The target is the zinc-ribbon domain-containing protein from Desulfovibrio.

Target sequence: MSCPACHKKIAIEAHNCPHCGLPVDDALRTQIQESQRVETEKKRIEAKRNRWALLAIFVLGMGWSYFQEPTAQDQAASLRRDAVPKCSSAIEGQAIYGFEWETLALEFIPRFPYAEHMTNDEDTVLLKGSTNIKALLFKNAFGVMVPMEYSCLYDTKSRTVVQVHVIPR

Starting minibinder: QNASHSSTKKELMRRADNGEVSSEEIRELIQIARMNALTIRKLRSAINLFQRMLRGQRDPQNRRAIQQAIRELQQRLRRLQ

Structure prediction before any mutation:
């Protein structure tokens, strides 16, 4: 245990501090031991409080992330609703010999499942068709229906189609 | 056109039942369902397709991916109801 006067280490059974001469009776020894028990208990309580605080921060952080994600998806869905008819018409206009939208009658697969903001222009969005699920066929000069990859660059401010790309797969 | 539409849907469902949907198609279908906001009707449509694919699919990796997707879609459906 530590002497309360000089703060040097002394034996628990010591009757005097060998460093400063302070007499250590049973009352002082009990007081020192009780102070050490209180300090240890305080540290344990602080550790429990810190653990609960970290859990609360973690839970709030997870809740915050959850609220942020639906807003972004809602904006993407609204954008597609505004752009899809215009992009579809512009893409159909690229067909010389005819086109067919393969109806994926699954109801959850949109014509433009992907949307990307342009790196240098937040008002312009690239709408992209499916990579592996064939949704668009163009007729070629020989009358053969060819699966097409397609995309549409759409200006959200002017609400107009800027450019479309349609190429054979 | 309505006849072509119905026939195409039937063909995809047949491929799902027989395990003929490719791994690439499965991955993209799951990705599309995750990345897009779906109405209750669209969620039910996606769950139905994925349940059919699961019944027909033999590859363990594809089966695990489809099972996970079904659980995620069912959870989203419960939140909207």
């Amino acid at each position: 245990m530590s002497c309360p006067a000089c703060h040097k280490k002394i034996a628990i059974e010591a009757h005097n501090c060998p460093h400063c001469g302070l007499p250590v009776d049973d009352a002082l020894r009990t007081q020192i031991q009780e102070s050490q028990r209180v300090e240890t208990e305080k540290k344990r309580i602080e550790a429990k409080r810190n653990r609960w605080a970290l859990l609360a921060i973690f839970v709030l952080g997870m809740g915050w992330s959850y609220f942020q994600e639906p807003t972004a998806q809602d904006q993407a869905a609204s954008l597609r609703r505004d752009a899809v008819p215009k992009c579809s018409s512009a893409i159909e206009g690229q067909a010389i010999y005819g086109f067919e939208w393969e109806t994926l009658a699954l109801e959850f697969i949109p014509r433009f499942p992907y949307a990307e903001h342009m790196t240098n222009d937040e008002d312009t969005v690239l709408l992209k068709g499916s990579t592996n699920i064939k949704a668009l066929l163009f007729k070629n000069a020989f009358g053969v229906m060819v699966p097409m990859e397609y995309s549409c660059l759409y200006d959200t401010k002017s609400r107009t189609v800027v450019q479309v790309h349609v190429i054979p797969r | 056109q309505n006849a072509s539409h119905s026939s195409t849907k039937k063909e995809l469902m047949r491929r799902a039942d027989n395990g003929e949907v490719s791994s690439e198609e499965i991955r993209e279908l799951i990705q599309i369902a995750r990345m897009n906001a779906l109405t209750i009707r669209k969620l039910r449509s996606a769950i139905n397709l994925f349940q059919r694919m699961l019944r027909g699919q033999r590859d363990p990796q594809n089966r695990r991916a489809i099972q996970q997707a079904i659980r995620e879609l069912q959870q989203r459906l419960r939140r909207l109801q």

All structures and binding effects here are computed rather than measured.

## Step 1

What does S4T/E28N/Q31V/L49I do to the starting binder? Its E28, on helix 2, hydrogen-bonds to target Y114, S130, T131 and N132. Binder L49 rests against target L106 and F108, while S4 and Q31 only graze the target.

Predicted affinity falls sharply, and no reliable complex emerges. Losing the charged hydrogen-bond acceptor at 28 is a plausible cause, though the changes cannot be separated.

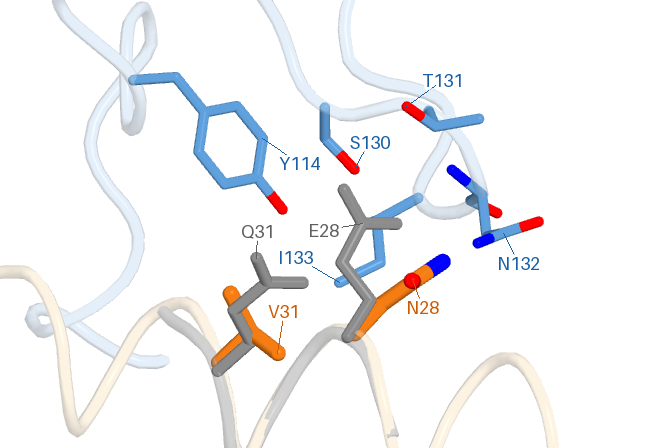
E28N/Q31V, overlaid on the earlier pose near target Y114 and N132, with old side chains gray, new ones orange and target residues blue. These views use one predicted model apiece and draw its polar contacts as dashes; only those that persist from model to model count as bonds in the text.

## Step 2

Binder S45, on helix 3, brushes target E107 and F108. How does S45N fare?

Computed binding holds steady, so the change is not kept. Asparagine gains a hydrogen bond to the target's L106 backbone, which may only repay the cost of shedding water.

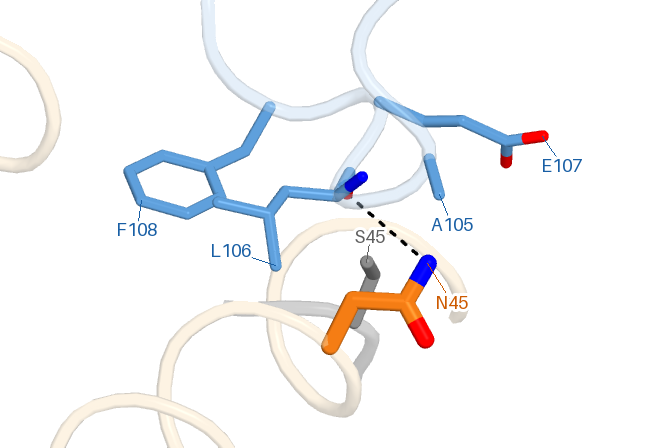
S45N beside target L106, E107 and F108.

## Step 3

Binder I32, on helix 2, lies against target I109 and P113. What follows from I32N?

The variant is predicted to bind far more weakly and cannot be placed with confidence. The target's nonpolar patch probably needs a hydrophobic partner and offers an amide little to bond with.

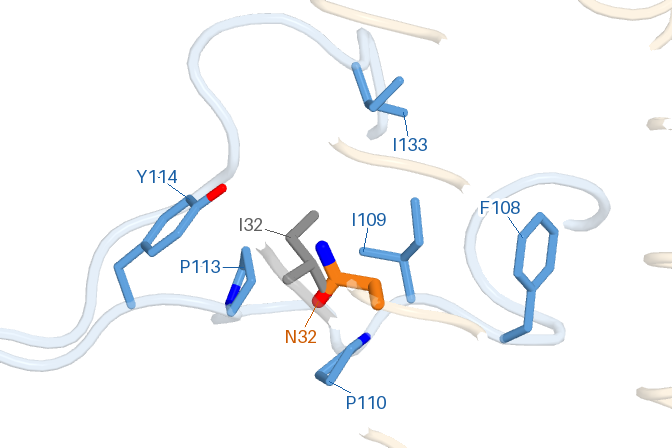
I32N among target F108, I109 and P113.

## Step 4

What about H5L/E28Y/N36M/L49V? Binder H5 and N36 make glancing contacts, E28 holds its hydrogen-bond network, and L49 meets target L106 and F108.

Computed binding goes down steeply, leaving the binder's position uncertain. A bulky, neutral tyrosine seems unlikely to reproduce glutamate's bonds, but the other changes may contribute.

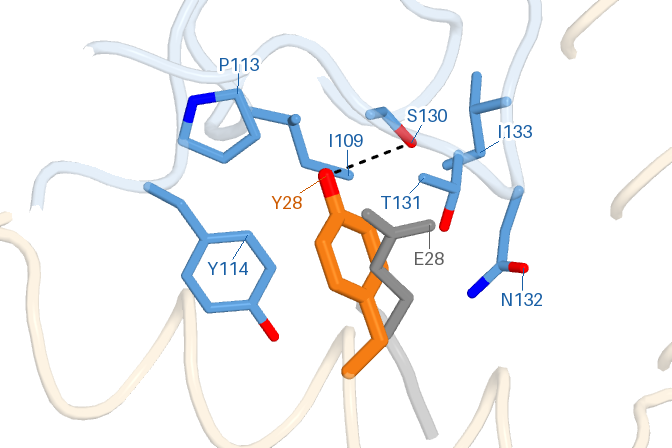
E28Y near target Y114, S130 and N132.

## Step 5

Binder T8 touches target E102, M35 touches target Y114, K42 lies along target E107 and F108, and E25 skims target N132. How does T8D/E25D/M35D/K42Q compare?

Predicted affinity falls a long way, with no dependable model of the complex. Aspartate at 8 may repel target E102, and at 35 it may cover the target's Y114 ring poorly. Neither is tested alone.

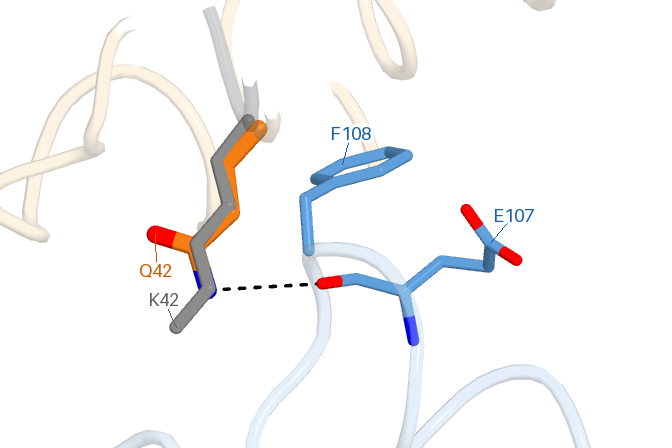
K42Q beside target E107 and F108.

## Step 6

What happens when L49S shortens the helix 3 leucine that meets target L106 and F108?

Predicted affinity is about the same, and the start remains the running best. Serine hardly reaches either residue, and the binder loses contacts from E28 to target S130 and from K42 to target E107. The leucine's packing appears dispensable.

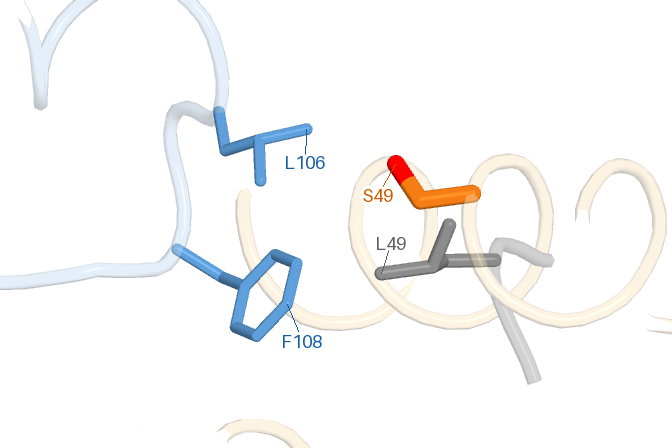
L49S near target L106 and F108.

## Step 7

Binder R34, on helix 2, has no lasting contact with the target. Does R34K matter?

Computed binding is essentially unchanged, and arginine stays. Lysine finds no partner either, and keeps the same charge, so the target probably sees little difference.

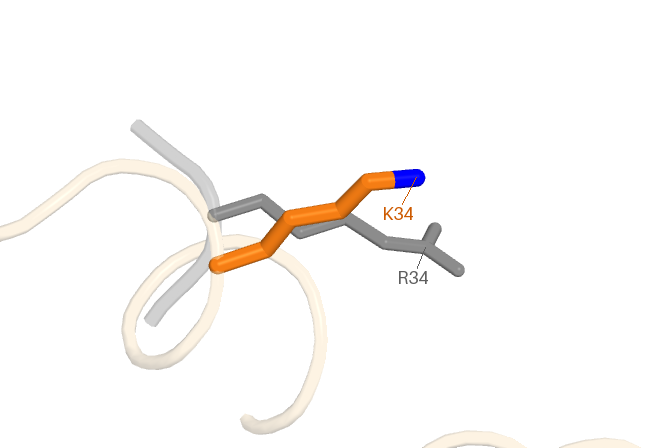
R34K, with no target residue close enough to draw.

## Step 8

What is the effect of E24L/E28T/M35N/K42Y? Binder E24 grazes target N132 beside the E28 network, M35 rests on target Y114, and K42 on target E107 and F108.

This design is predicted to bind much more weakly, with no trustworthy docking arrangement. Threonine is probably too short and lacks the charge to stand in for glutamate, although its share of the loss is unknown.

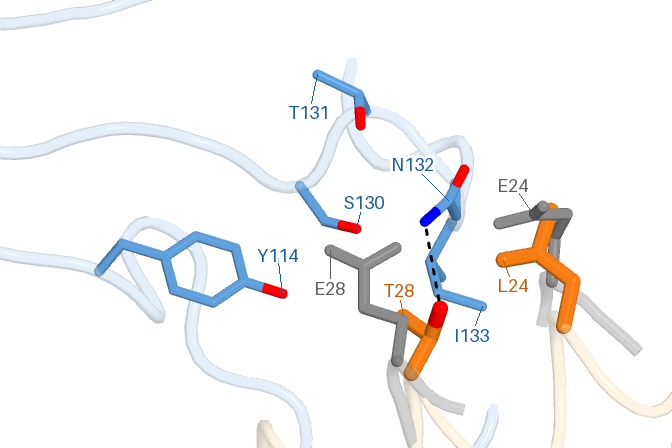
E28T/E24L near target Y114, S130 and N132.

## Step 9

Binder A33 sits against target F108, N36 and S45 touch the target lightly, and E28 bonds to the target loop around S130. Where does E28T/A33W/N36D/S45A lead?

Predicted affinity drops heavily, and the bound geometry is unresolved. Besides the loss of glutamate, tryptophan may crowd target F108 in a space that fits alanine.

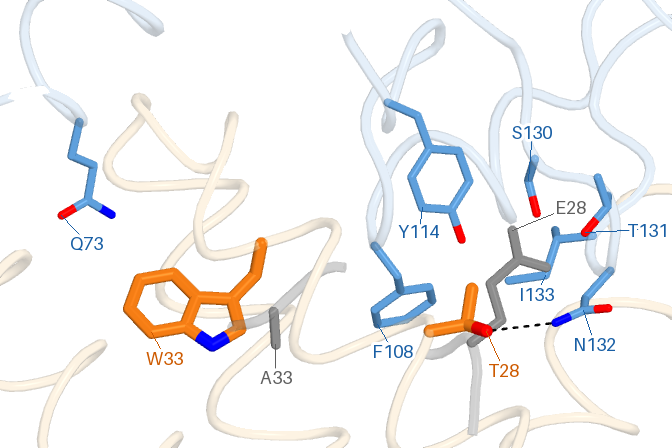
E28T/A33W with target F108, Y114 and N132.

## Step 10

How does R27Q/K42E/A46P/L49F perform? Binder K42, A46 and L49 line up along helix 3 against target F108, with K42 also meeting target E107 and L49 target L106. Binder R27 has no steady partner.

Computed binding goes down. Binder E42 only brushes target F108, P46 still meets it, and F49 keeps only target L106. Binder L38 also leaves that ring as I32 reaches it. Repulsion from target E107, or proline straining the helix, could be responsible.

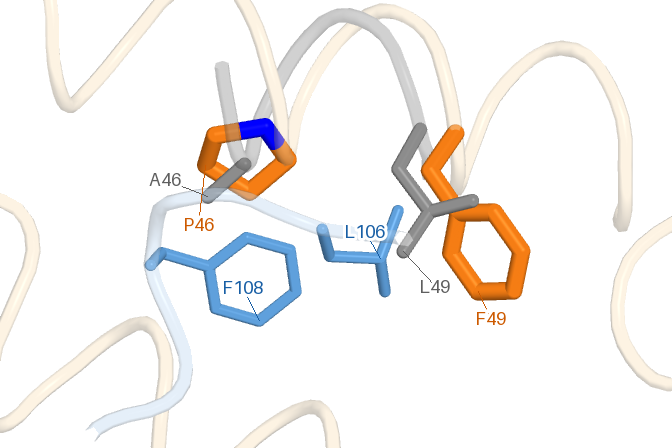
L49F/A46P beside target L106 and F108.

## Step 11

On helix 1, binder K9 touches target A105 and L12 touches target L106. Binder E25 skims target N132, and R34 stands clear. What comes of K9I/L12Q/E25D/R34A?

Predicted affinity falls, so the start is still the running best. Isoleucine keeps the contact with target A105, but glutamine scarcely reaches target L106, and binder L38 leaves target F108. Thinner hydrophobic cover is a likely contributor.

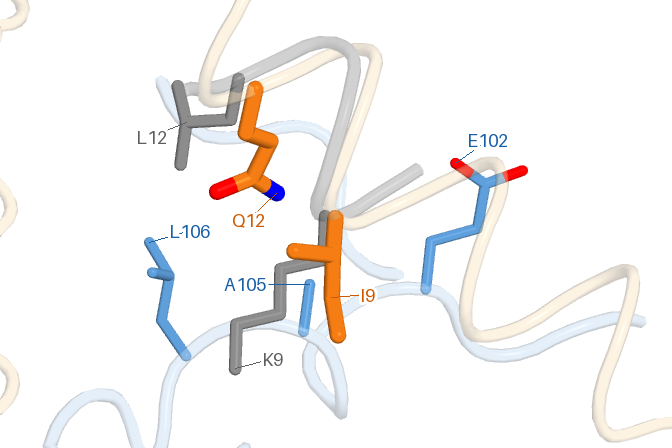
K9I/L12Q near target E102, A105 and L106.

## Step 12

Binder L38, in the loop between helices 2 and 3, leans on target F108. What does L38V do?

The variant is predicted to bind more tightly and becomes the running best. Valine has no steady target contact itself, but binder I32 gains target F108 and T8 gains target T103 and L104, while L29 loses target I109. The smaller loop residue may let the helices settle more favorably.

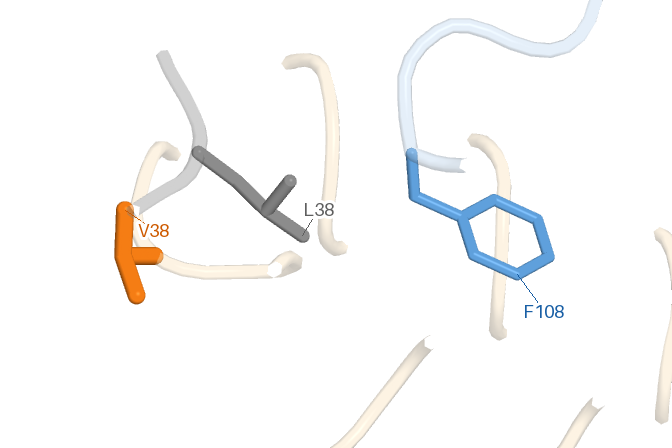
L38V near target F108.

## Step 13

With V38 in place, binder N36, at the end of helix 2, touches target P110. How does N36L compare?

Computed binding stays level, and asparagine is retained. Leucine reaches target R80, P110 and P113, and binder E24 gains target N132, but Q31 loses target Y114. These gains and losses may cancel.

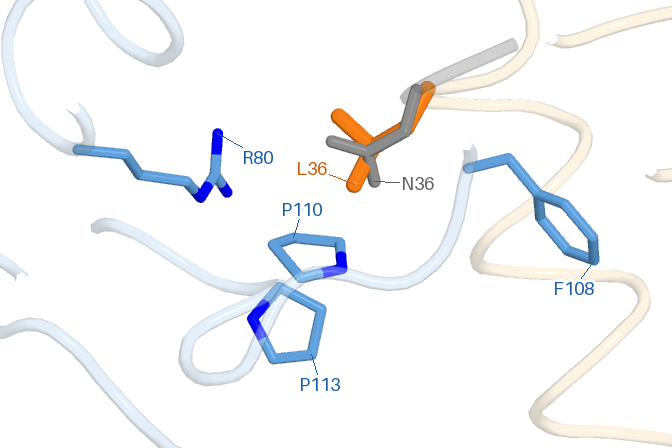
N36L among target R80, P110 and P113.

## Step 14

What if E28D shortens the binder side chain that bonds to target Y114, S130, T131 and N132?

Predicted affinity hardly moves, and glutamate stays. Aspartate still hydrogen-bonds to target Y114, S130 and N132, though the bonds to the T131 and N132 backbone go. Binder N36 gains one to the target's P113 backbone. The carboxylate seems to matter more than its exact reach.

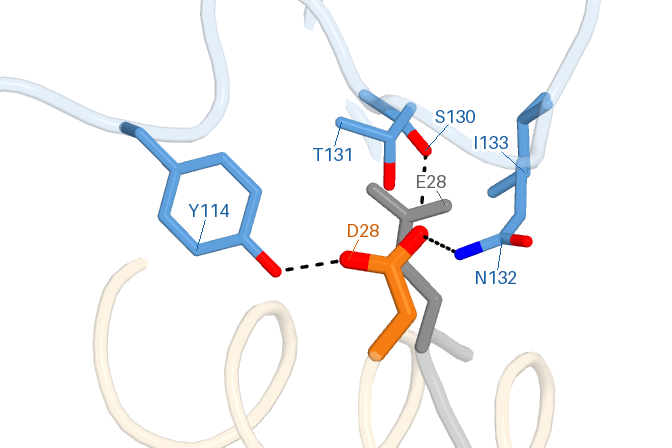
E28D beside target Y114, S130 and N132.

## Step 15

On helix 3, binder R41 lies against target E107, A46 against target F108, and S45 grazes both. Binder E24 skims target N132. What results from E24K/R41A/S45A/A46V?

Computed binding goes down sharply. Binder K24 now touches target N132 and V46 still meets target F108, but neither new alanine holds a contact. Removing the positive and polar groups beside target E107 is one likely cause.

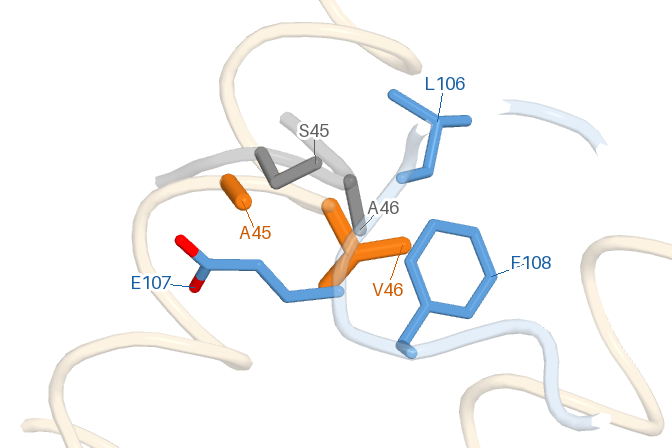
S45A/A46V near target L106, E107 and F108.

## Step 16

How does K9Y/K42Q/N48R/Q75R fare? Binder K9 touches target A105 and L106, K42 touches target E107 and F108, and N48 and Q75 have no steady partners.

Predicted affinity rises, making this the running best. Tyrosine lies against target L104 and L106, while glutamine keeps lysine's packing and hydrogen-bonds to the target's E107 backbone. Binder T8 gains a hydrogen bond to target E102, and N36 one to the target's P113 backbone. The aromatic packing and added bonds may help. The arginines make no lasting contact, though their charge could suit this acidic loop. No single change can be credited.

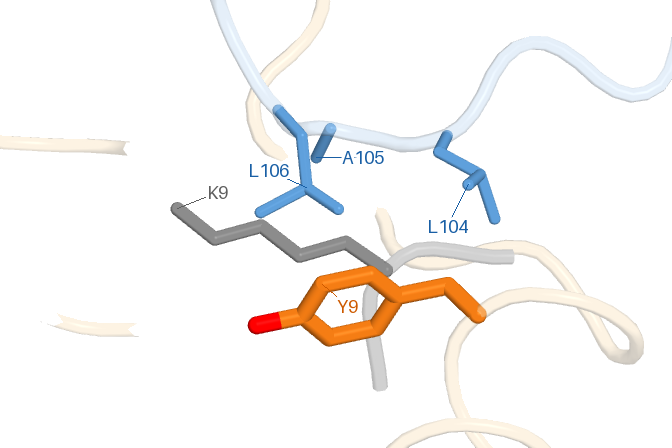
K9Y beside target L104, A105 and L106.

## Step 17

Binder E28 holds its network, Q31 rests on target Y114, and A33 and A46 both meet target F108. What does E28I/Q31D/A33G/A46P do?

The variant is predicted to bind far more weakly, yields no convincing complex, and is set aside. Isoleucine's side chain cannot hydrogen-bond, and glycine and proline tend to destabilize helices, so several causes are plausible.

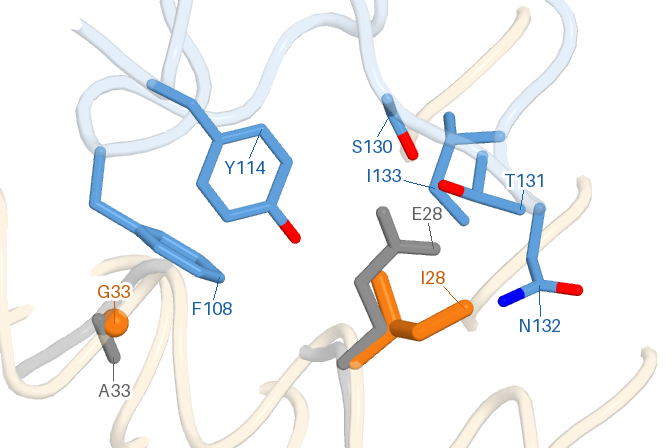
E28I/A33G, overlaid on the earlier pose near target F108, Y114 and N132.

## What the target wants

The overall best design carries K9Y/L38V/K42Q/N48R/Q75R and is predicted to bind far more tightly than the start, with a confidently modelled interface.

Final sequence: QNASHSSTYKELMRRADNGEVSSEEIRELIQIARMNAVTIRQLRSAIRLFQRMLRGQRDPQNRRAIQQAIRELQRRLRRLQ

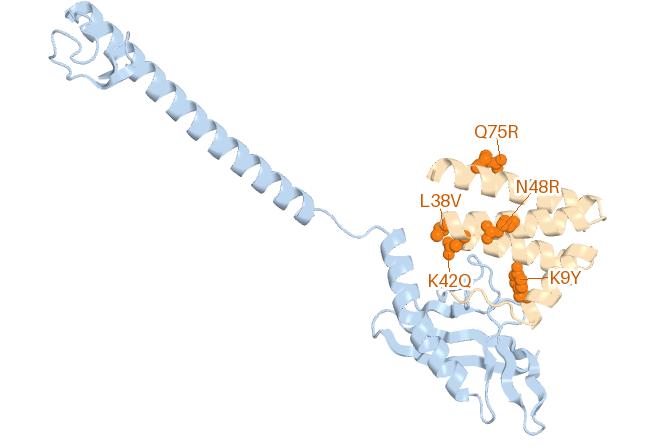
The final complex, with the target pale blue, the binder pale orange and side chains that differ from the start as orange spheres.

The predictions favor a hydrophobic residue at binder position 32, against target F108, I109 and P113. They also favor a carboxylate at 28, facing target Y114, S130 and N132. Glutamate and aspartate both serve, while every design lacking them fares far worse, though always with other changes present.

Around this core, valine is preferred to leucine at binder position 38. Evidence from combined changes supports alanines at 33 and 46 beside target F108, arginine at 41 for a salt bridge to target E107, hydrogen-bond donors at 42 and 45 for that residue's backbone, and tyrosine at 9 over target L104 and L106. Binder positions 34, 36, 45 and 49 tolerate the single changes tried.

The predictions most clearly disfavor polar asparagine at 32. Less certainly, they argue against a neutral residue at 28, acids near target E102 or E107, and proline or glycine within the contacting helices.